The starting design is a nanobody set against a BON domain-containing protein from the Terrabacteria group. Residues are numbered sequentially along each chain, not by an antibody scheme.

Target sequence: MPNPRRLYTIRIAGRLGATALSAFPSMACELRGSETVLTGRLEDRSALFGVLAQIEALDLDLVELRCVGSRARSPESGHDHSPDCG

Starting design: QVQLQESGGGLVQAGGSLRLSCAASGTTISKYNMGWYRQAPGKERELVAGIVHKGQPVYADSVKSRFTISRDNAKNTVYLQMNSLKPEDTAVYYCAAEGVRYSDLNYWGQGTQVTVSS

The binder covers two helical stretches of the target and the loops beside them. CDR3 follows the loops: R101 and S103 form backbone hydrogen bonds with target R15, and Y102 rests on target G14. R101 also hydrogen bonds to the backbone of target D59 and forms a salt bridge with target D61.

On the first helix, binder N33 and E98 meet target T19, framework residues Y37 and L47 cover target A18, and binder V58 lies against target S22. Around the second, binder V52 and H53 sit on target L58, binder K54 touches target D59, and binder Q56 hydrogen bonds to target Q54. All structures and effects on binding described here come from computation, not from experiment.

Step 1 makes the mutation S103A in CDR3, which is expected to help greatly, and the variant becomes the incumbent, the design on which further mutations are built. Alanine keeps the backbone hydrogen bond with target R15, so that contact has no need of the serine hydroxyl. Next door, binder D104 gains a salt bridge with R15. The smaller side chain may let the loop settle where these charges can pair.

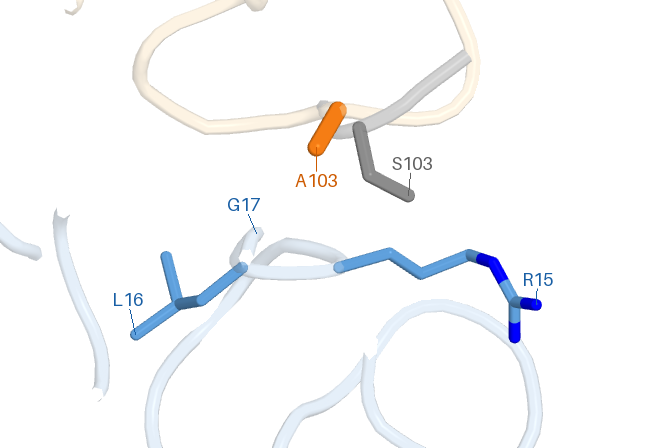
S103A beside target R15, L16 and G17, with the old side chain in gray, the new one in orange and target residues in blue. The close-ups each come from a single predicted structure, whose polar contacts are dashed; the text counts only contacts that most of the models share.

Step 2 tries R101Y, also in CDR3, and the variant is predicted to bind far more weakly. In the incumbent, the arginine bonds to the backbones of target R15 and D59 and pairs its charge with D59 and D61. With tyrosine, the binder cannot be placed reliably. Losing a positive charge beside an acidic loop plausibly matters in this background, but there are no new contacts to check that against.

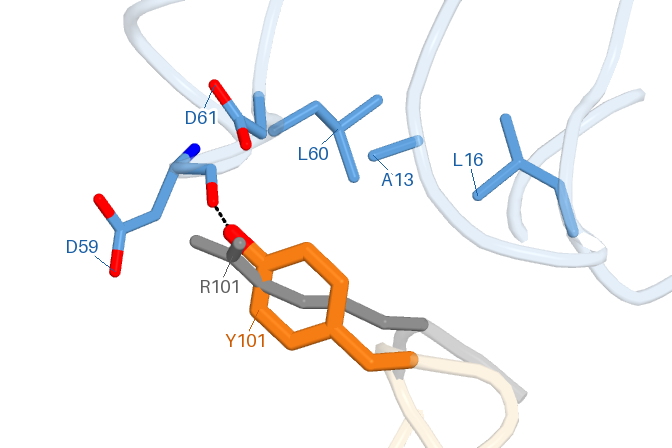
R101Y near target L16, D59, L60 and D61.

Step 3 pairs V52L in CDR2 with Y102N in CDR3. Together they are expected to help, and both enter the incumbent. Valine reached target L58, whereas the longer leucine spans T19 and L58, bridging the helices, and binder H53 gains a hydrogen bond to the L58 backbone. Asparagine gives up the tyrosine's packing against target G14 and R15 and only grazes R15. The contacts suggest that leucine supplies the gain, although neither mutation is tested alone.

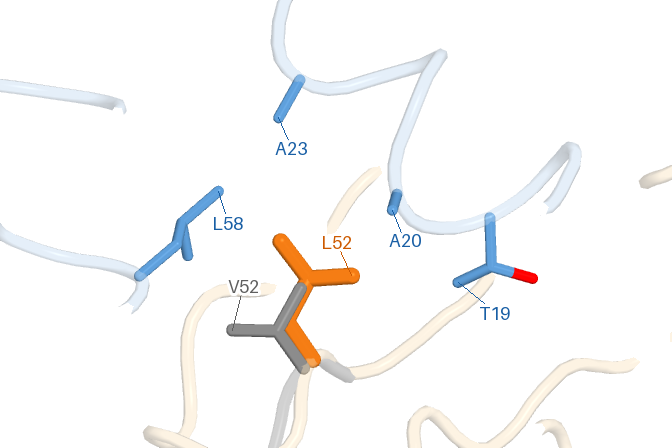
V52L among target T19, A20, A23 and L58.

Step 4 combines N33F in CDR1 with I51Q and V58L in CDR2, and predicted binding is much weaker. Phenylalanine adds target A20 to the contact with T19, glutamine loses a faint touch on T19, and leucine keeps target A23 but leaves S22. Binder E98 gains contacts along target G17 to T19, yet H53 lets go of target L58 and Q56 loses its bond to target Q54. The bulkier residues may tip CDR2 away from the second helix.

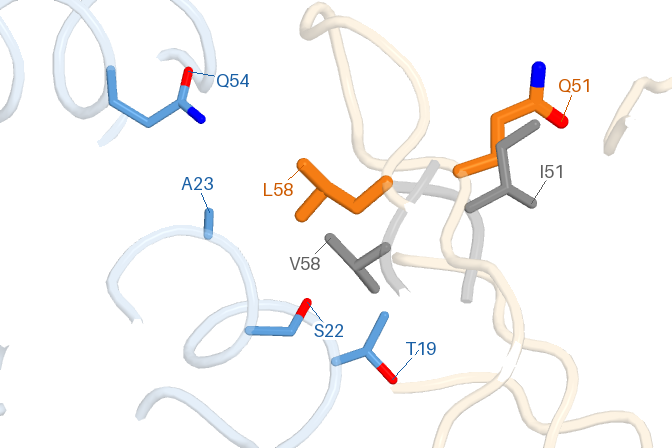
V58L and I51Q with target T19, S22, A23 and Q54.

In step 5, I51V in CDR2 and A103L in CDR3 are expected to hurt badly. Valine drops the isoleucine's marginal contact with target T19. Leucine retains the backbone bond with target R15 and adds packing against R15, L16 and L31. These contacts do not explain the loss, and either mutation could be responsible.

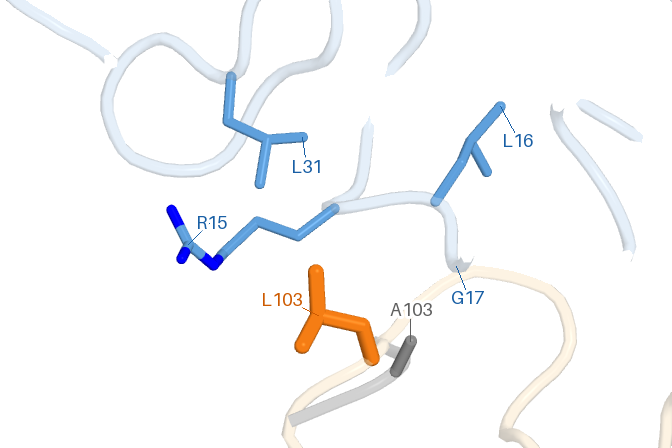
A103L alongside target R15, L16, G17 and L31.

Step 6 introduces V100P in CDR3 and leaves predicted binding about the same, so the incumbent keeps valine. Both residues only brush target L16 and L60, and the loop seems to tolerate proline's rigid backbone. Binder R101 loses its salt bridge with target D61 at no evident cost, which suggests that this charge pair is dispensable.

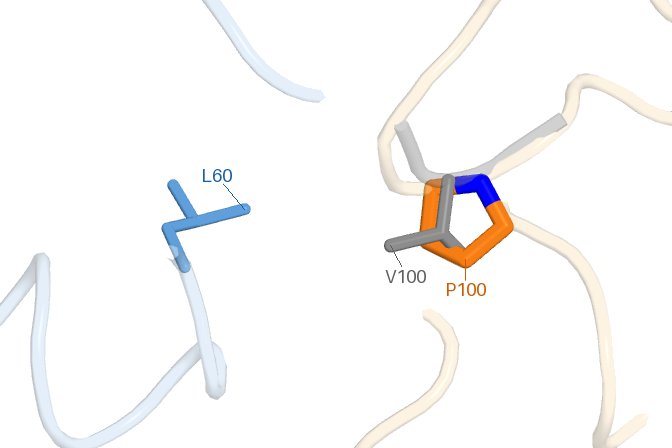
V100P next to target L60.

Step 7 changes CDR2 with G50K, H53Y and V58L, giving a variant predicted to bind much more weakly. No dependable bound arrangement emerges. In the incumbent, G50 lies just within reach of target T19, H53 holds target L58, and V58 fits against target S22 and A23. Each replacement is larger, so crowding is a reasonable inference, though it cannot be pinned on one mutation.

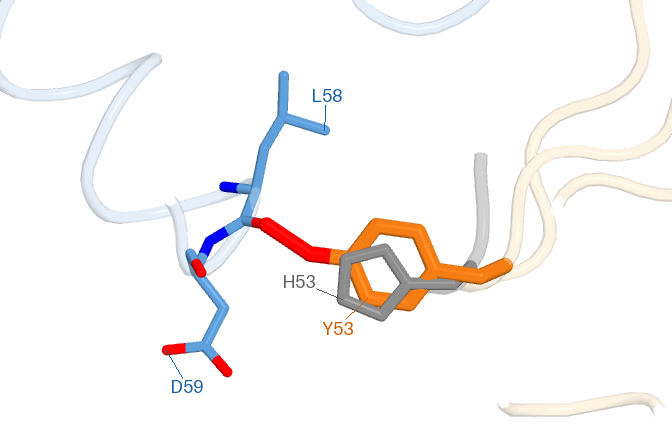
H53Y beside target L58 and D59.

Step 8 brings together H53L and K54A in CDR2 and R101G in CDR3. The set is expected to hurt severely, and the binder's position becomes uncertain. K54 had only light contact with target A57 to D59, but H53 and R101 hydrogen bonded to the backbones of target L58 and D59, respectively. Leucine and glycine have no side-chain donors, so the binder probably loses its grip on the end of that helix.

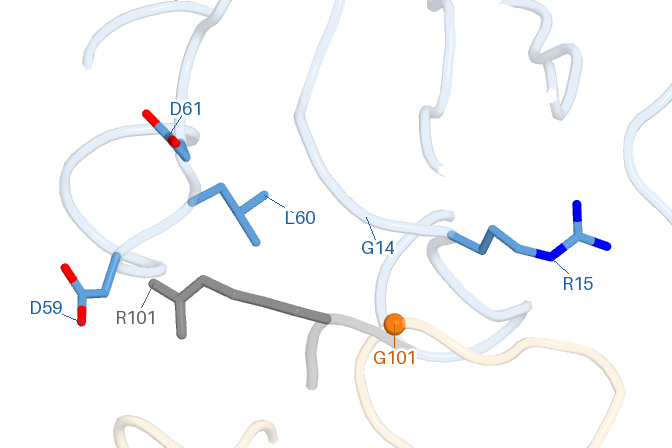
R101G with target G14, R15, D59, L60 and D61.

Step 9, L105D in CDR3, makes no appreciable difference to predicted binding and is not kept. Neither leucine nor aspartate makes lasting contact with the target, which is probably why a swap from hydrophobic to charged passes unnoticed.

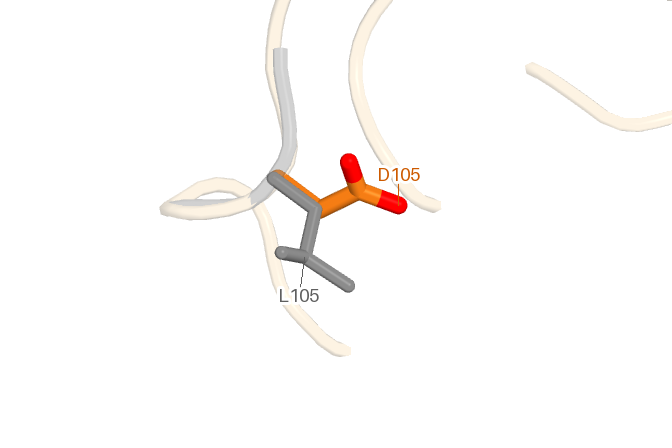
L105D, with no target residue close enough to be drawn.

With R101K in step 10, the binder is predicted to bind about as tightly as before, and the incumbent retains arginine. Lysine reproduces the bonds to the backbones of target R15 and D59 and the salt bridge with D61, although binder H53 loses its hydrogen bond to target L58. Another long side chain ending in a donor apparently does the same job.

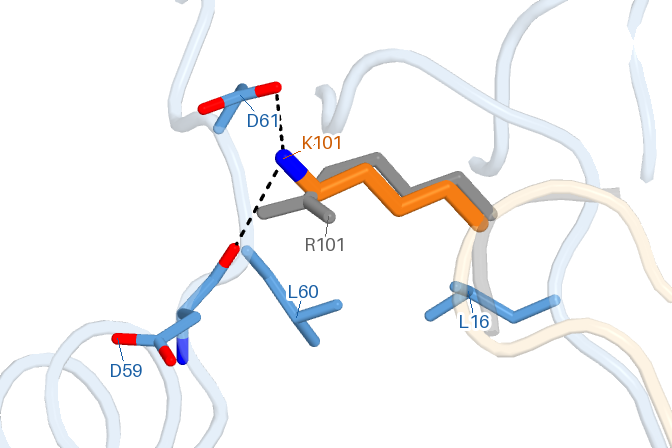
R101K near target L16, D59, L60 and D61.

Step 11 makes E98K and R101H in CDR3, a pair expected to hurt greatly. The variant has no trustworthy placement, so only the old contacts offer clues. E98K reverses the charge of a residue that hydrogen bonded to target T19, replacing an acceptor with a donor. Histidine is shorter than arginine and mostly neutral, and may fail to reach the backbone of target D59. Either change could account for the result.

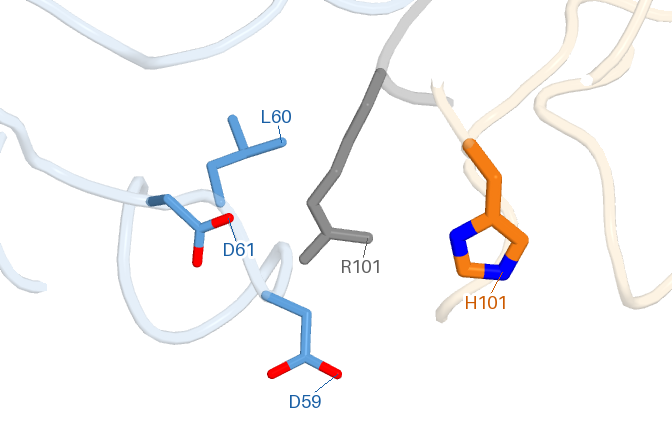
R101H laid onto the earlier design's pose, with target D59, L60 and D61.

Step 12 tests L52S alone, and the variant is predicted to bind far more weakly. Leucine filled the space between target T19 and L58, while serine hardly reaches either. The rest of CDR2 shifts too: H53 leaves target L58 for D59, Q56 picks up L58, and V58 trades target S22 for T19. A small polar residue seems unable to supply the hydrophobic bulk that keeps this loop in register.

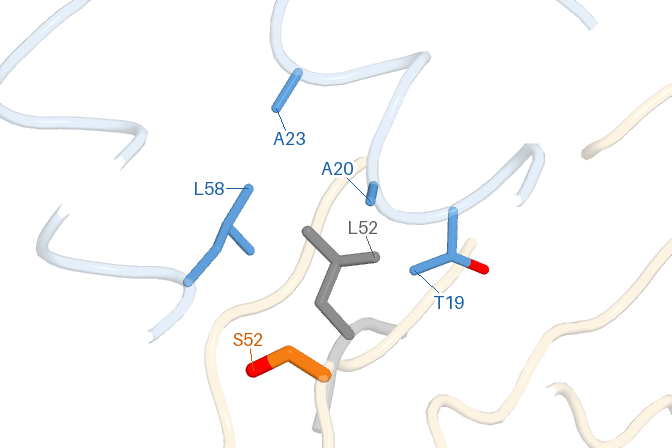
L52S among target T19, A20, A23 and L58.

In step 13, the CDR3 mutation N102H is expected to hurt. Asparagine and histidine both make only glancing contact with target R15, so the contacts leave the difference unexplained.

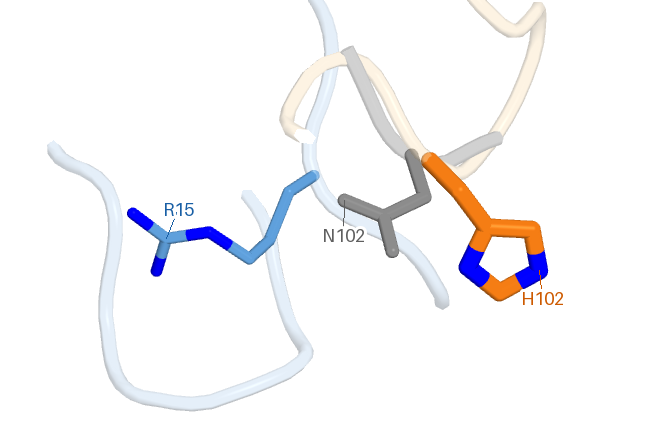
N102H next to target R15.

Step 14 puts G50P and L52I into CDR2, and much weaker binding is predicted. Proline presses on target T19, which glycine only skimmed, and isoleucine still reaches T19 and L58. Binder E98 gains contact with target G17, but H53 comes off target L58 and Q56 loses its bond to target Q54. Proline's ring or isoleucine's branching near the backbone may distort the loop.

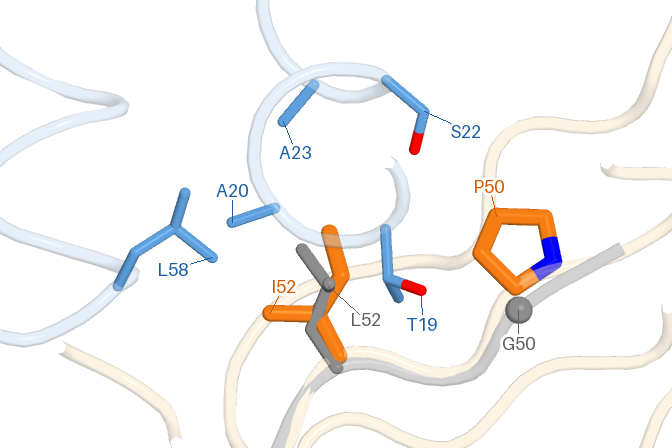
L52I and G50P with target T19, A20, S22, A23 and L58.

Step 15 tries L52Y, which is expected to hurt a great deal. Tyrosine contacts target A20 and L58 instead of T19 and L58, and makes its own hydrogen bond to the L58 backbone. Meanwhile binder H53 loses both its bond and its packing there, and Q56 parts from target Q54. The ring appears to displace its neighbors. Taken with L52S, this suggests a site that needs a hydrophobic residue of intermediate size.

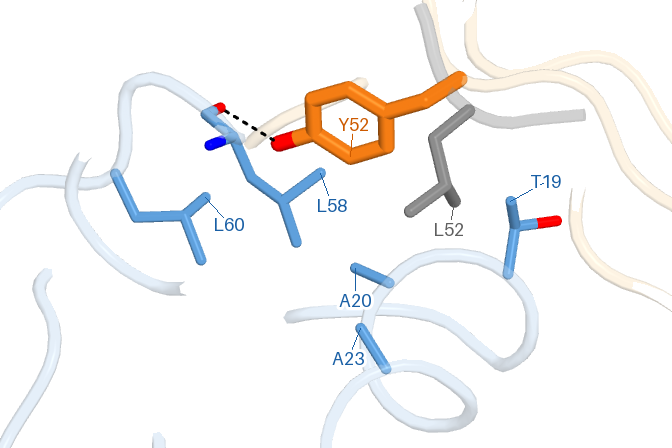
L52Y among target T19, A20, A23, L58 and L60.

Step 16 combines V58T in CDR2 with R101Y and N106L in CDR3. This variant is predicted to bind more tightly and becomes the incumbent. Threonine, close to valine in shape, keeps the packing against target S22 and A23 and adds a hydrogen bond to S22. Tyrosine preserves the bonds to the backbones of target R15 and D59, exchanging the D61 salt bridge for contact with hydrophobic L60. Position 106 stays off the target, while binder E98 gains packing against target G17 and T19 and a bond to the A18 backbone.

R101Y alone was strongly unfavorable in step 2, so its effect appears to depend on its surroundings. The difference could lie in its companions here or in the mutations kept from step 3, and no single change can take the credit.

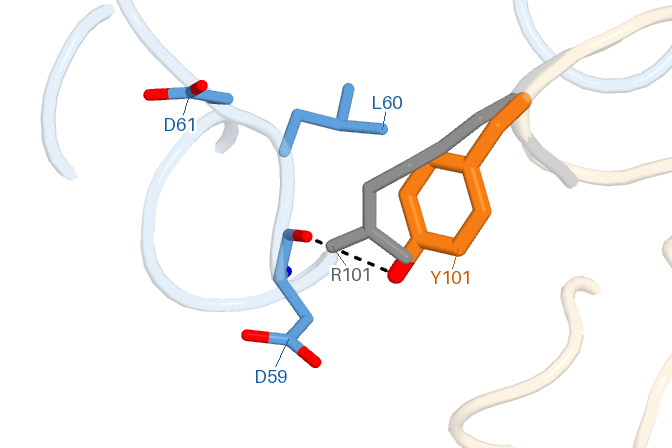
R101Y beside target D59, L60 and D61.

Step 17 applies N33W in CDR1 and Y101N in CDR3, and the result is predicted to bind far more weakly. Tryptophan spreads from target T19 onto L16, A20 and L60. Asparagine keeps the backbone bond with target R15 but loses D59 and L60, presumably for lack of reach. Binder E98, N102 and A103 gain contacts along target R15 to G17, while K54 slips off target L58. The added contacts do not compensate, and the tryptophan's bulk may itself be part of the problem.

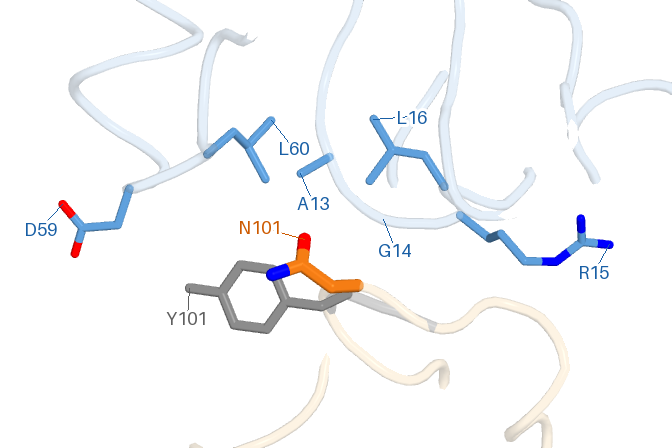
Y101N with target G14, R15, L16, D59 and L60.

In step 18, G50R in CDR2 is expected to hurt heavily. Glycine sat at the edge of contact with target T19, and with arginine no convincing complex is found. There is probably too little room for a long side chain, a reading consistent with the variants that carried lysine or proline here.

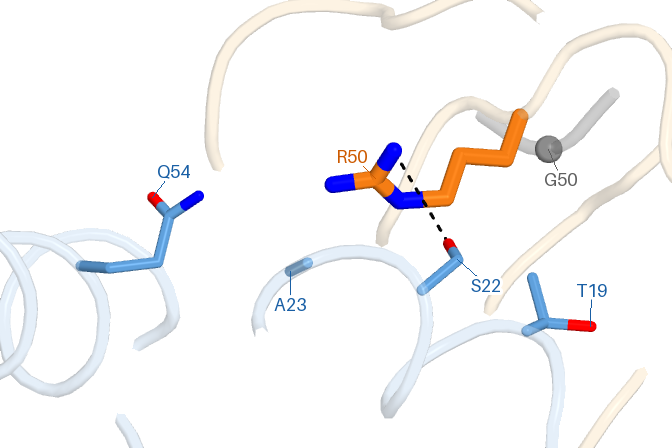
G50R near target T19, S22, A23 and Q54.

The best design overall is the incumbent from step 16, which carries V52L, V58T, R101Y, Y102N, S103A and N106L. It is predicted to bind far more tightly than the starting design, and its interface is modelled with confidence.

Final design: QVQLQESGGGLVQAGGSLRLSCAASGTTISKYNMGWYRQAPGKERELVAGILHKGQPTYADSVKSRFTISRDNAKNTVYLQMNSLKPEDTAVYYCAAEGVYNADLLYWGQGTQVTVSS

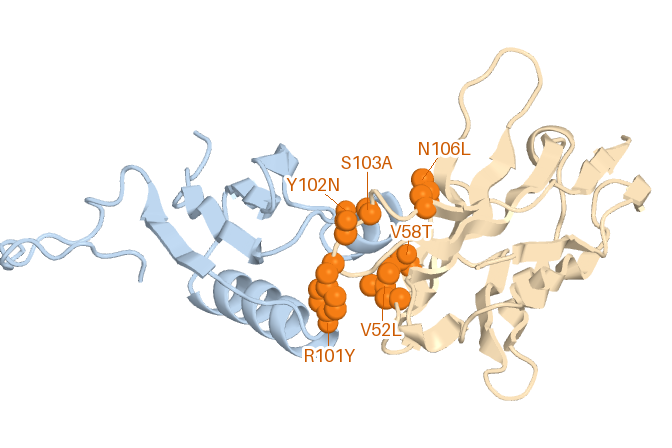
The whole final complex, with the target in pale blue, the binder in pale orange and the side chains that differ from the start as orange spheres.

Against this target, the predictions favor a binder that holds both helices while CDR3 pairs with the backbone of target R15. In CDR2, that means leucine at 52 between target T19 and L58, H53 on target L58, Q56 bonded to target Q54, and a compact threonine or valine at 58 against target S22 and A23. Binder N33, Y37 and E98 surround target T19, with the glutamate also bonding to the backbone from A18 to A20.

In CDR3, position 101 favors a long side chain that can donate a hydrogen bond to the backbone of target D59: arginine, lysine or, in a suitable background, tyrosine. Alanine is favored at 103, with the acidic D104 beside it pairing with target R15. Positions 100 and 105 each tolerate the one substitution tried.

The predictions argue against replacing binder G50, putting a small polar or aromatic residue at 52, or shortening 101. Large aromatics at 33 and leucine at 58 are also suspect, although, like the short residues at 101, they appear only alongside other mutations. Extra contact is not favored when it comes at the cost of CDR2's hold on target Q54 and L58.